User: The binder is an antibody Fv that covers a surface of helices, loops and a strand on a family 2 glycosyl transferase from Fibrobacter, possibly just one domain of that protein.

Target: MISVCMATYNGAKFIREQLKSILLQLSLEDEVIISDDSSTDNTIEIIKSFHDHRIQLFEKKHHSFSHL

Starting Fv: VH: EVQLQQSGTVLARPGASVKMSCEASGYTFTDDIVHWLKKRPGQGLEWIGTIFTYNGQTSYNQRFKGKAKLTAVTSTSTAYMELSSLTNEDSAVYYCTRNLLFTESPTAKIYWGQGTTLTVSS VL: DIQMTQTTSSLSASLGDRVTISCRASQDINGKLTWYQQKPDGTVKLLIYYADTLASGVPSRFSGSGSGTDYSLTISNLEQEDVANYFCQQTNKLPFTFGGGTKLEIK

Predicted structure:
């Protein structure tokens, strides 16, 4: 089992092709762990649109109101 | 318009094998993920397995290992499922679903076939 | 296996109503919850993915919410075309599993 780790921030122009390239090289038992640093463009929407079970998306919240 | 066409109704005897198909049309071909599902009356959907059409890699629900075999032919945009050693428990409607990973669309595109009915009777 | 439960198997409501359909997972599925609509003619459409993201072409009167183990689909301003079976799917962990469905009817 291979785990690919990625960090993303406002990468909407590149993320589709980048994620496509990675997913085509992985088996169905592998995973891609994506940590998004509070993107404000379409980065998160594009990642979610893959609808691929291998993707584990973690969205980093700005801490201004998380209190915890 | 994307359409998934599944092969027609199958009547089979116990112990036989059947191979059913799921063909995509209506889009520029690309590689995708194909899931196969089983629906029996009065029961929820069951996931049988998944195939990557571009390289033929598969993942199966443990309950269907040895029962189902998934293949794909990318040149015809067709995925196949073969069910072997049929019993009455295999009588169901079988669906394919396809996720078109690498299309021009910015949102998720998941399509369902119309289903293939399999009846196994002695 | 993660079990998905829709405790309401059938629901009857009036045109214009707001209805909520629940889906519960036996363990945390990290927001990887999908909602489907199956019309009476048997066709199935994607409504919501990642718990709350509306699929392309789906009317905004549909919305999804939830986290952890508890998820909901809400249909506002109910229309006749919303008569369908609604079911959820988790995609967090293999094997993928489905809720039993909630059949919505207009009274």
């Amino acid at each position: 089992m291979i785990s690919v780790c990625m960090a993303t921030y406002n990468g909407a122009k590149f993320i589709r092709e980048q994620l496509k390239s990675i997913l085509l090289q992985l088996s169905l038992e592998d995973e891609v762990i994506i940590s998004d640093d509070s993107s404000t463009d379409n980065t998160i929407e594009i990642i979610k649109s893959f609808h691929d079970h291998r993707i584990q998306l973690f969205e980093k919240k700005h801490h201004s109101f998380s209190h915890l | 318009e994307v359409q998934l066409q599944q092969s027609g109704t199958v009547l089979a005897r116990p112990g036989a094998s059947v191979k059913m198909s799921c063909e995509a049309s209506g889009y520029t071909f690309t590689d995708d993920i194909v899931h196969w599902l089983k629906k029996r009356p009065g029961q929820g959907l069951e996931w049988i397995g998944t195939i990557f059409t571009y390289n033929g890699q598969t993942s199966y629900n443990q309950r269907f290992k040895g029962k189902a075999k998934l293949t794909a032919v990318t040149s015809t945009s067709t995925a196949y499922m073969e069910l072997s050693s049929l019993t009455n428990e295999d009588s169901a409607v079988y669906y394919c679903t396809r996720n078109l990973l690498f299309t021009e669309s910015p949102t998720a595109k998941i399509y369902w076939g119309q289903g293939t009915t399999l009846t196994v009777s002695s | 296996d993660i079990q998905m439960t829709q405790t309401t198997s059938s629901l009857s409501a009036s045109l214009g109503d707001r209805v909520t359909i629940s889906c519960r997972a036996s363990q945390d599925i990290n927001g990887k919850l999908t909602w489907y609509q199956q019309k009476p003619d048997g066709t199935v459409k994607l409504l919501i993915y990642y718990a709350d993201t509306l699929a392309s072409g789906v009317p905004s009167r549909f919305s999804g919410s939830g986290s952890g183990t508890d998820y909901s689909l809400t249909i506002s301003n109910l229309e006749q075309e919303d008569v369908a079976n609604y079911f959820c799917q988790q995609t967090n962990k293999l094997p993928f599993t489905f809720g039993g469905g909630t059949k919505l009817e207009i009274k």

How should I read the trials?

Expert: Every structure and binding outcome here is a prediction from a modelled complex, not a measurement. HC and LC mark the binder's heavy and light chains, each numbered sequentially; unmarked residues belong to the target. Each trial is compared with the parent sequence, the best design so far.

User: Would HC Ala108 to Pro be a step backward?

Expert: No, a predicted step forward, so it carries over. In CDR-H3, alanine touches Ser49, while proline also reaches His51. Its ring plausibly stiffens the loop as well as adding contact, although HC Ser105 loses a hydrogen bond to Arg16.

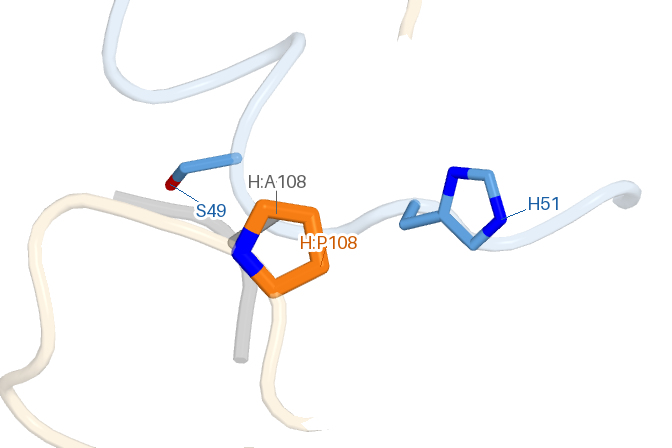
HC Ala108 to Pro beside Ser49 and His51, with the old side chain gray, the new one orange and target residues blue. Dashes in these pictures mark polar contacts in a single prediction; some don't hold up in repeat predictions, and the text doesn't count them.

User: Assume HC Leu101 to Met is introduced. Is binding predicted to drop?

Expert: No, it is predicted to stay about level, and the parent sequence stands. This CDR-H3 leucine only grazes Phe50 and Asp52. Methionine reaches Leu23, apparently an even trade.

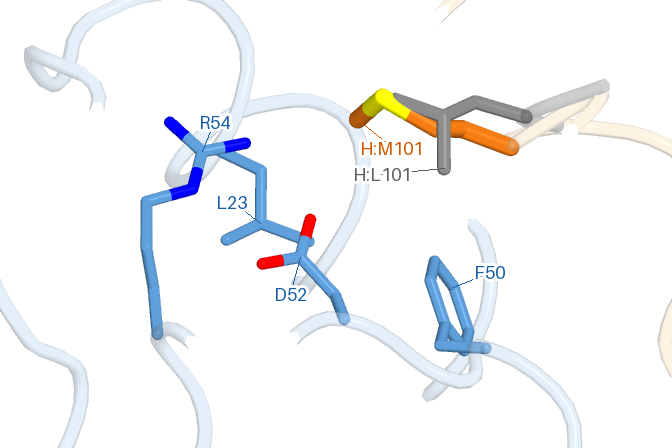
HC Leu101 to Met with Leu23, Phe50, Asp52 and Arg54.

User: In the model, does LC Thr34 to Ile tighten or loosen the complex?

Expert: It loosens the modelled complex greatly. Both side chains rest against His51 from CDR-L1, so the contacts don't explain it. Perhaps the site needs threonine's smaller size or its hydroxyl.

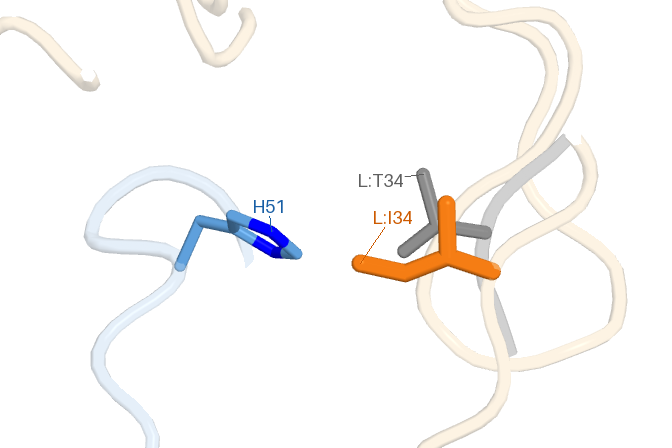
LC Thr34 to Ile beside His51.

User: If HC Pro108 to Thr and LC Tyr49 to Asn are made together, would binding suffer?

Expert: Yes, predicted binding suffers. Threonine keeps the His51 contact and hydrogen-bonds to the Ser49 backbone, but the framework asparagine hardly reaches Lys48, where tyrosine lies snugly. HC Phe102 also loses Leu23, Leu24 and Phe50. Either mutation could be responsible.

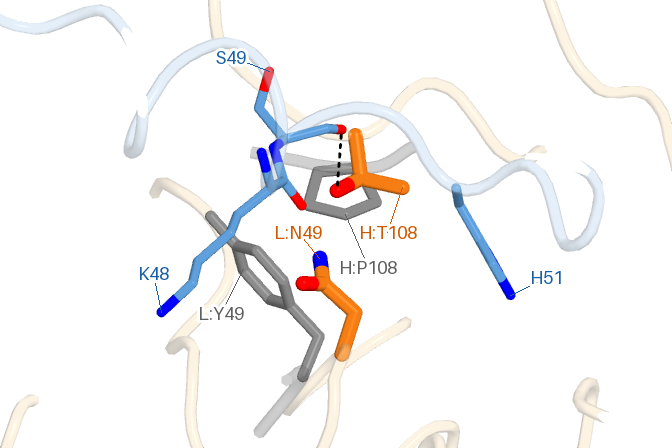
HC Pro108 to Thr and LC Tyr49 to Asn with Lys48, Ser49 and His51.

User: Relative to the parent sequence, is the HC Pro108 to Asn variant tighter or looser?

Expert: Looser, by prediction. Asparagine makes no lasting contact where proline meets Ser49 and His51, and hydrogen bonds to Glu29 and Leu57 disappear elsewhere. This supports the idea that the compact, rigid ring helps seat the loop.

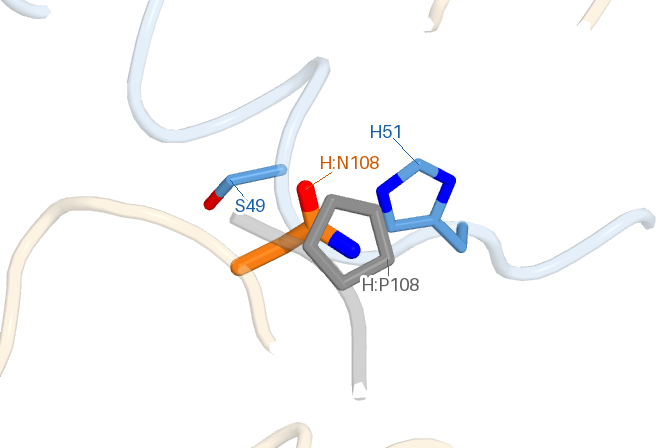
HC Pro108 to Asn beside Ser49 and His51.

User: True or false: HC Gln57 to Glu strengthens binding.

Expert: False; predicted binding gets weaker. This CDR-H2 residue still touches Ser27 but gives up its hydrogen bond to the Leu28 backbone, which may account for the drop.

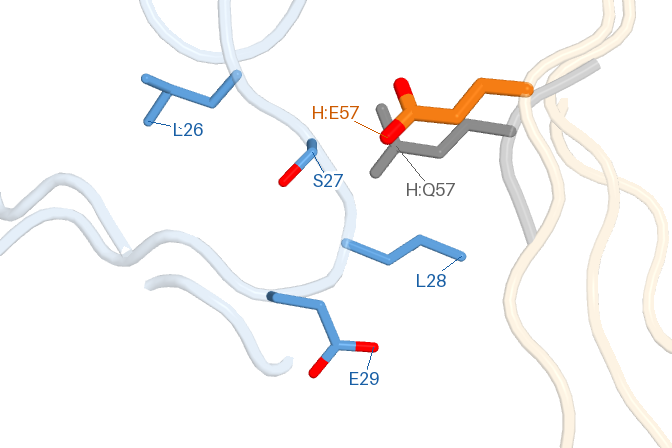
HC Gln57 to Glu with Leu26, Ser27, Leu28 and Glu29.

User: Would HC Ile110 to Asp set the binder back?

Expert: Yes, predicted binding worsens. In CDR-H3, nonpolar contact with His51 becomes a hydrogen bond, while light-chain bonds to Gln56 and Leu57 vanish. The new bond may not repay the cost of shielding a charge from water.

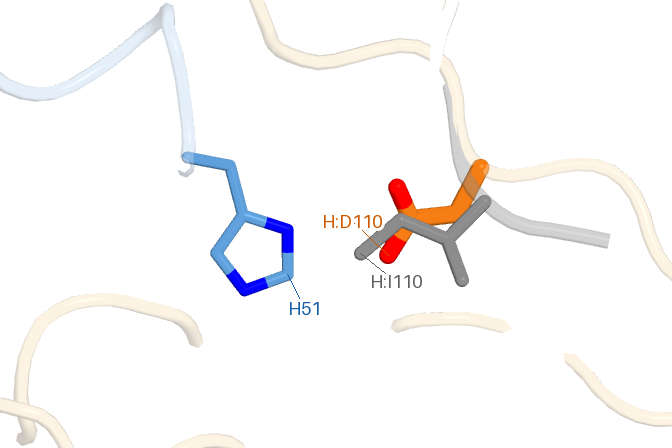
HC Ile110 to Asp beside His51.

User: Assume HC Ile51 to Val and LC Tyr50 to Ala are introduced. Is binding predicted to drop?

Expert: Yes, it is predicted to drop. The CDR-H2 isoleucine brushes Leu28, and the CDR-L2 tyrosine lies against Lys48; neither replacement keeps a stable contact. Losing an aromatic ring along lysine's hydrocarbon stem is a plausible cause, but the mutations aren't separated.

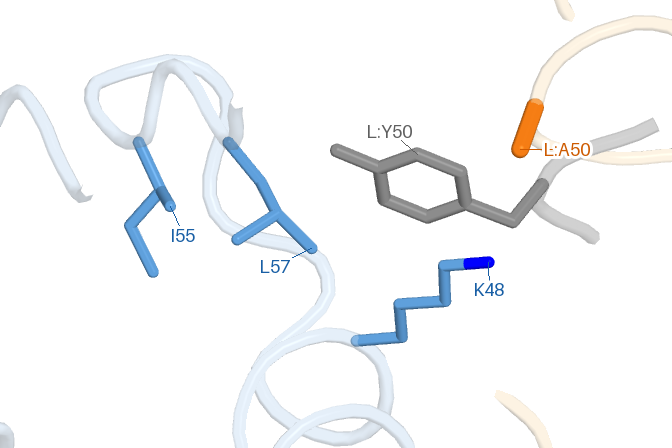
LC Tyr50 to Ala with Lys48, Ile55 and Leu57.

User: Do HC Pro108 to Ile and LC Thr91 to Arg together tighten or loosen the modelled complex?

Expert: They loosen it greatly in the model. Isoleucine retains proline's partners, Ser49 and His51. In CDR-L3, threonine skims His53, whereas arginine presses against His51 and hydrogen-bonds to it. Light-chain bonds to Gln56 and Leu57 are lost. Crowding around His51 is conceivable, though neither mutation can be blamed alone.

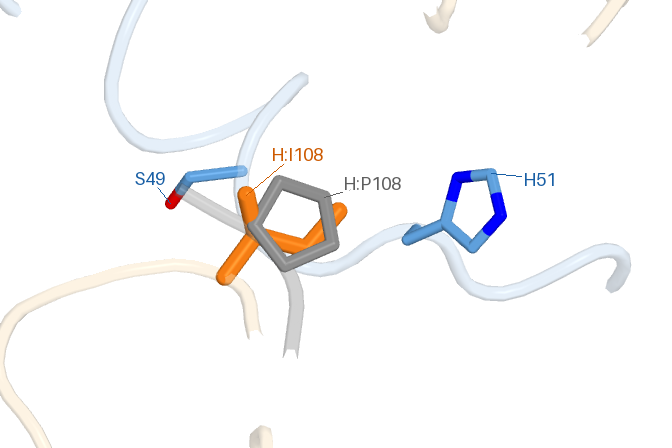
HC Pro108 to Ile beside Ser49 and His51.

User: Would binding suffer with LC Lys32 to Tyr?

Expert: Yes, it is predicted to suffer badly. This CDR-L1 lysine hydrogen-bonds to the backbone of His53 and Ile55. Tyrosine bonds to that of Ile55 and Leu57 and touches Gln56. Those contacts don't explain so large a loss; the rigid ring may simply fit poorly.

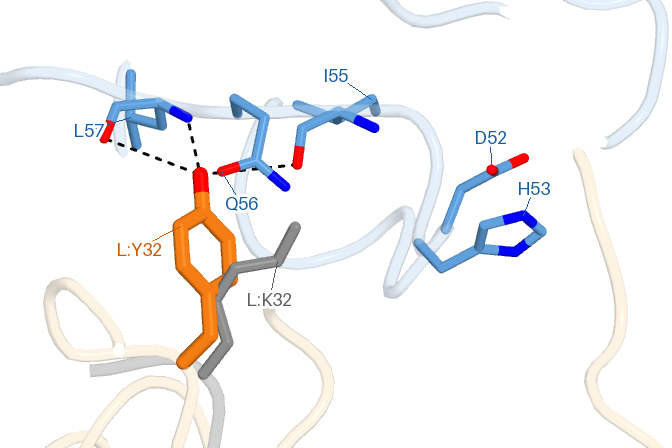
LC Lys32 to Tyr with Asp52, His53, Ile55, Gln56 and Leu57.

User: Is the HC Ser105 to Asn variant tighter or looser than the parent sequence?

Expert: Looser, in the prediction. Serine in CDR-H3 only brushes Arg16 and Ser49, while asparagine's backbone hydrogen-bonds to Arg16. The contacts leave the decline unexplained.

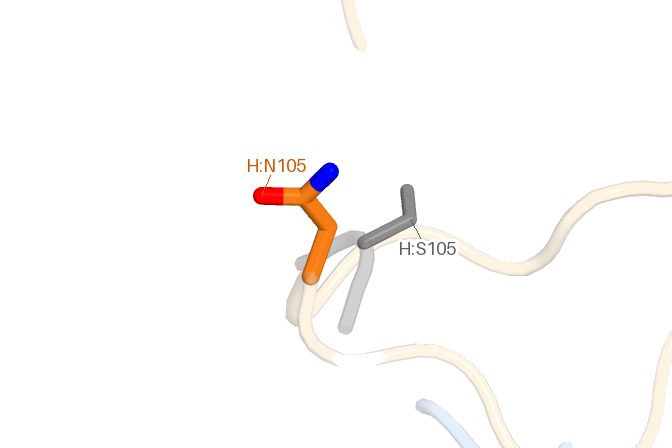
HC Ser105 to Asn, with no target residue close enough to be drawn.

User: True or false: HC Pro106 to Leu strengthens binding.

Expert: True, predicted binding improves, and leucine joins the parent sequence. Proline scarcely reaches Ser49, whereas leucine extends from CDR-H3 to Glu45 and Ile46, probably burying nonpolar surface on that helix. Hydrogen bonds also form from HC Asn99 to Phe50 and from HC Ser105 to Arg16.

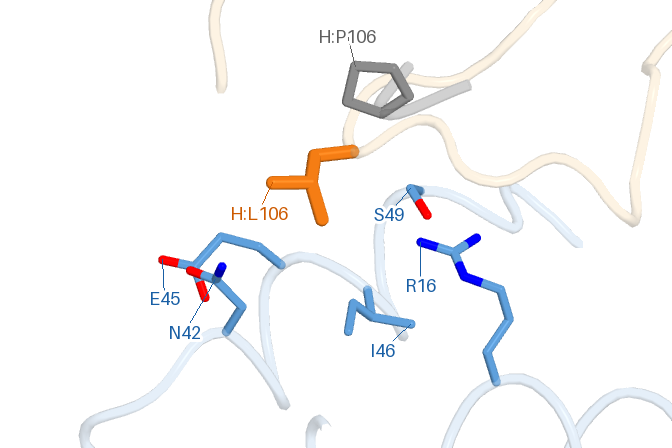
HC Pro106 to Leu with Arg16, Asn42, Glu45, Ile46 and Ser49.

User: Would LC Lys32 to Gln be a step backward?

Expert: No, a predicted step forward, and it is kept. Glutamine gives up lysine's contacts with His53, retains the Ile55 backbone bond and adds a hydrogen bond to Gln56. Given the tyrosine result, this strand seems to suit a slender, flexible polar side chain, with no need for positive charge.

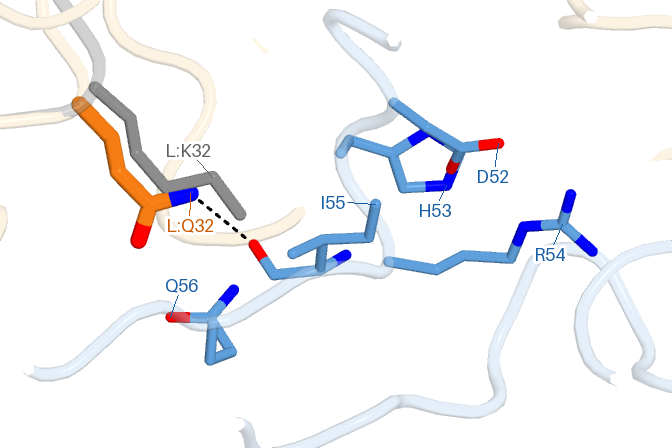
LC Lys32 to Gln with Asp52, His53, Arg54, Ile55 and Gln56.

User: Assume HC Ile33 to Leu and HC Gln57 to Asp are introduced. Is binding predicted to drop?

Expert: No, it is predicted to rise, and both carry forward. In CDR-H1, isoleucine's glancing contacts with Leu28, Asp52 and Arg54 become firmer packing against Asp52. Aspartate keeps the Ser27 contact and the Leu28 backbone bond that glutamate loses, suggesting geometry matters more than charge there. Neither mutation earns the credit alone.

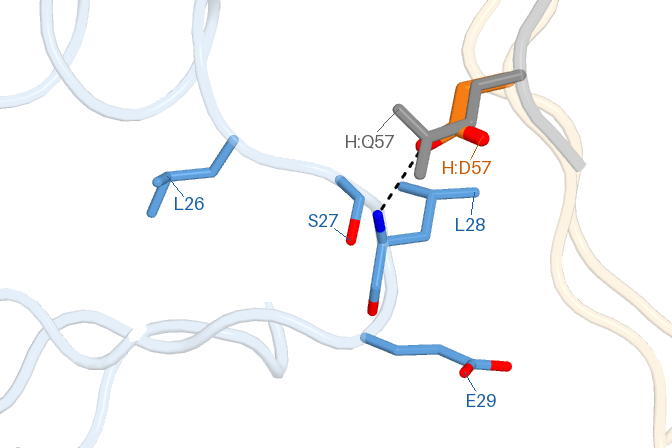
HC Gln57 to Asp with Leu26, Ser27, Leu28 and Glu29.

User: In the model, does HC Leu33 to Tyr tighten or loosen the complex?

Expert: It loosens the modelled complex. Leucine touches just Asp52; tyrosine adds Leu28 and His53 and hydrogen-bonds to Asp52 and Arg54. However, HC Leu101 loses Asp52 and HC Ser59 stops packing against Glu29, so the ring may displace its neighbors.

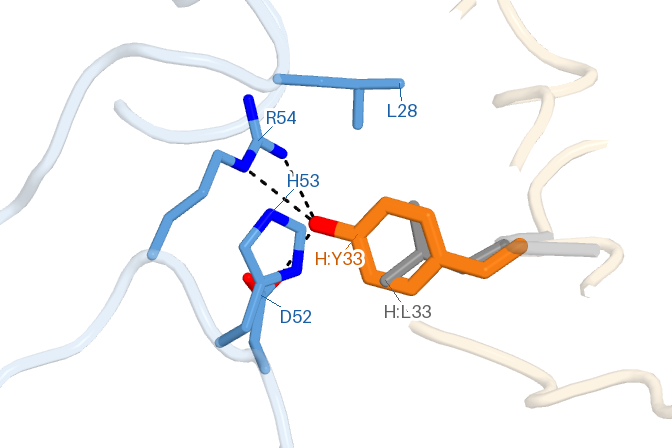
HC Leu33 to Tyr with Leu28, Asp52, His53 and Arg54.

User: With HC Phe102 to Leu and HC Ser105 to Val, would binding suffer?

Expert: Yes, predicted binding suffers greatly, and the variant cannot be placed reliably, so its contacts are unknown. In the parent sequence's CDR-H3, phenylalanine nestles among Lys20, Leu23, Leu24 and Phe50, and serine's backbone bonds to Arg16. Leucine may underfill that patch, but valine could also contribute.

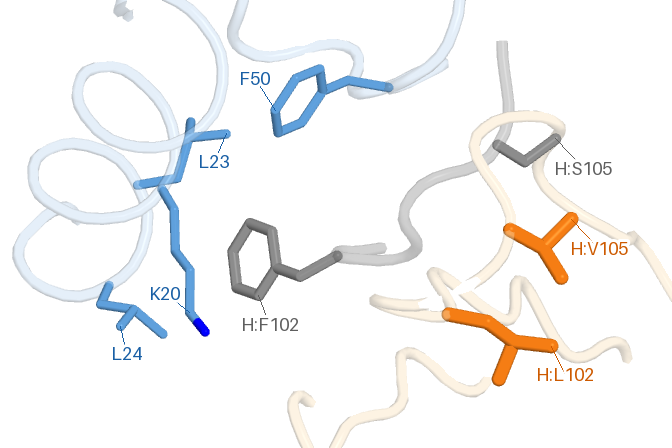
HC Phe102 to Leu and HC Ser105 to Val, laid onto the parent sequence's pose, with Lys20, Leu23, Leu24 and Phe50.

User: Which design comes out best overall?

Expert: The one combining HC Ile33 to Leu, HC Gln57 to Asp, HC Pro106 to Leu, HC Ala108 to Pro and LC Lys32 to Gln. It is predicted to bind far better than the start, with a confidently modelled interface.

Final Fv: VH: EVQLQQSGTVLARPGASVKMSCEASGYTFTDDLVHWLKKRPGQGLEWIGTIFTYNGDTSYNQRFKGKAKLTAVTSTSTAYMELSSLTNEDSAVYYCTRNLLFTESLTPKIYWGQGTTLTVSS VL: DIQMTQTTSSLSASLGDRVTISCRASQDINGQLTWYQQKPDGTVKLLIYYADTLASGVPSRFSGSGSGTDYSLTISNLEQEDVANYFCQQTNKLPFTFGGGTKLEIK

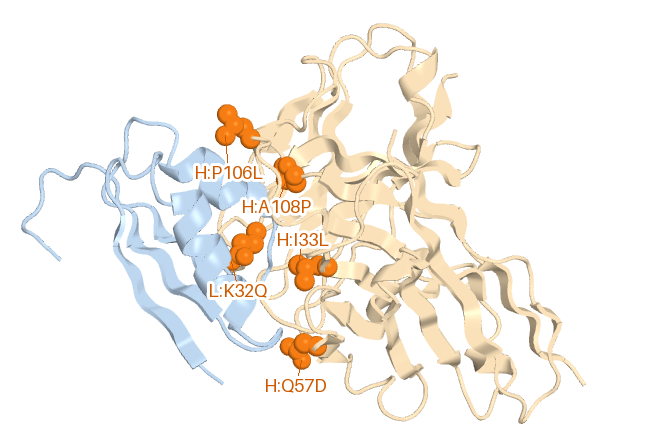
The final complex, with the target pale blue, the binder pale orange and side chains that differ from the start as orange spheres.

User: What does this target want from a binder?

Expert: The predictions favor nonpolar cover on the helices: leucine at HC 106 against Glu45 and Ile46, and proline at HC 108 against Ser49 and His51. They also favor keeping HC Phe102 in the patch around Leu24, and LC Tyr49 and LC Tyr50 along Lys48, though those three are only changed in paired mutations.

Around His51, the models prefer HC Ile110 and the small LC Thr34. They favor flexible, polar glutamine at LC 32 for the Ile55 backbone, and leucine at HC 33 against Asp52, together with an HC 57 side chain that preserves the Leu28 backbone bond.

They disfavor tyrosine at LC 32 or HC 33, isoleucine at LC 34, aspartate at HC 110, glutamate at HC 57 and asparagine at HC 105 or HC 108. Extra hydrogen bonds alone do not ensure better predicted binding on this surface.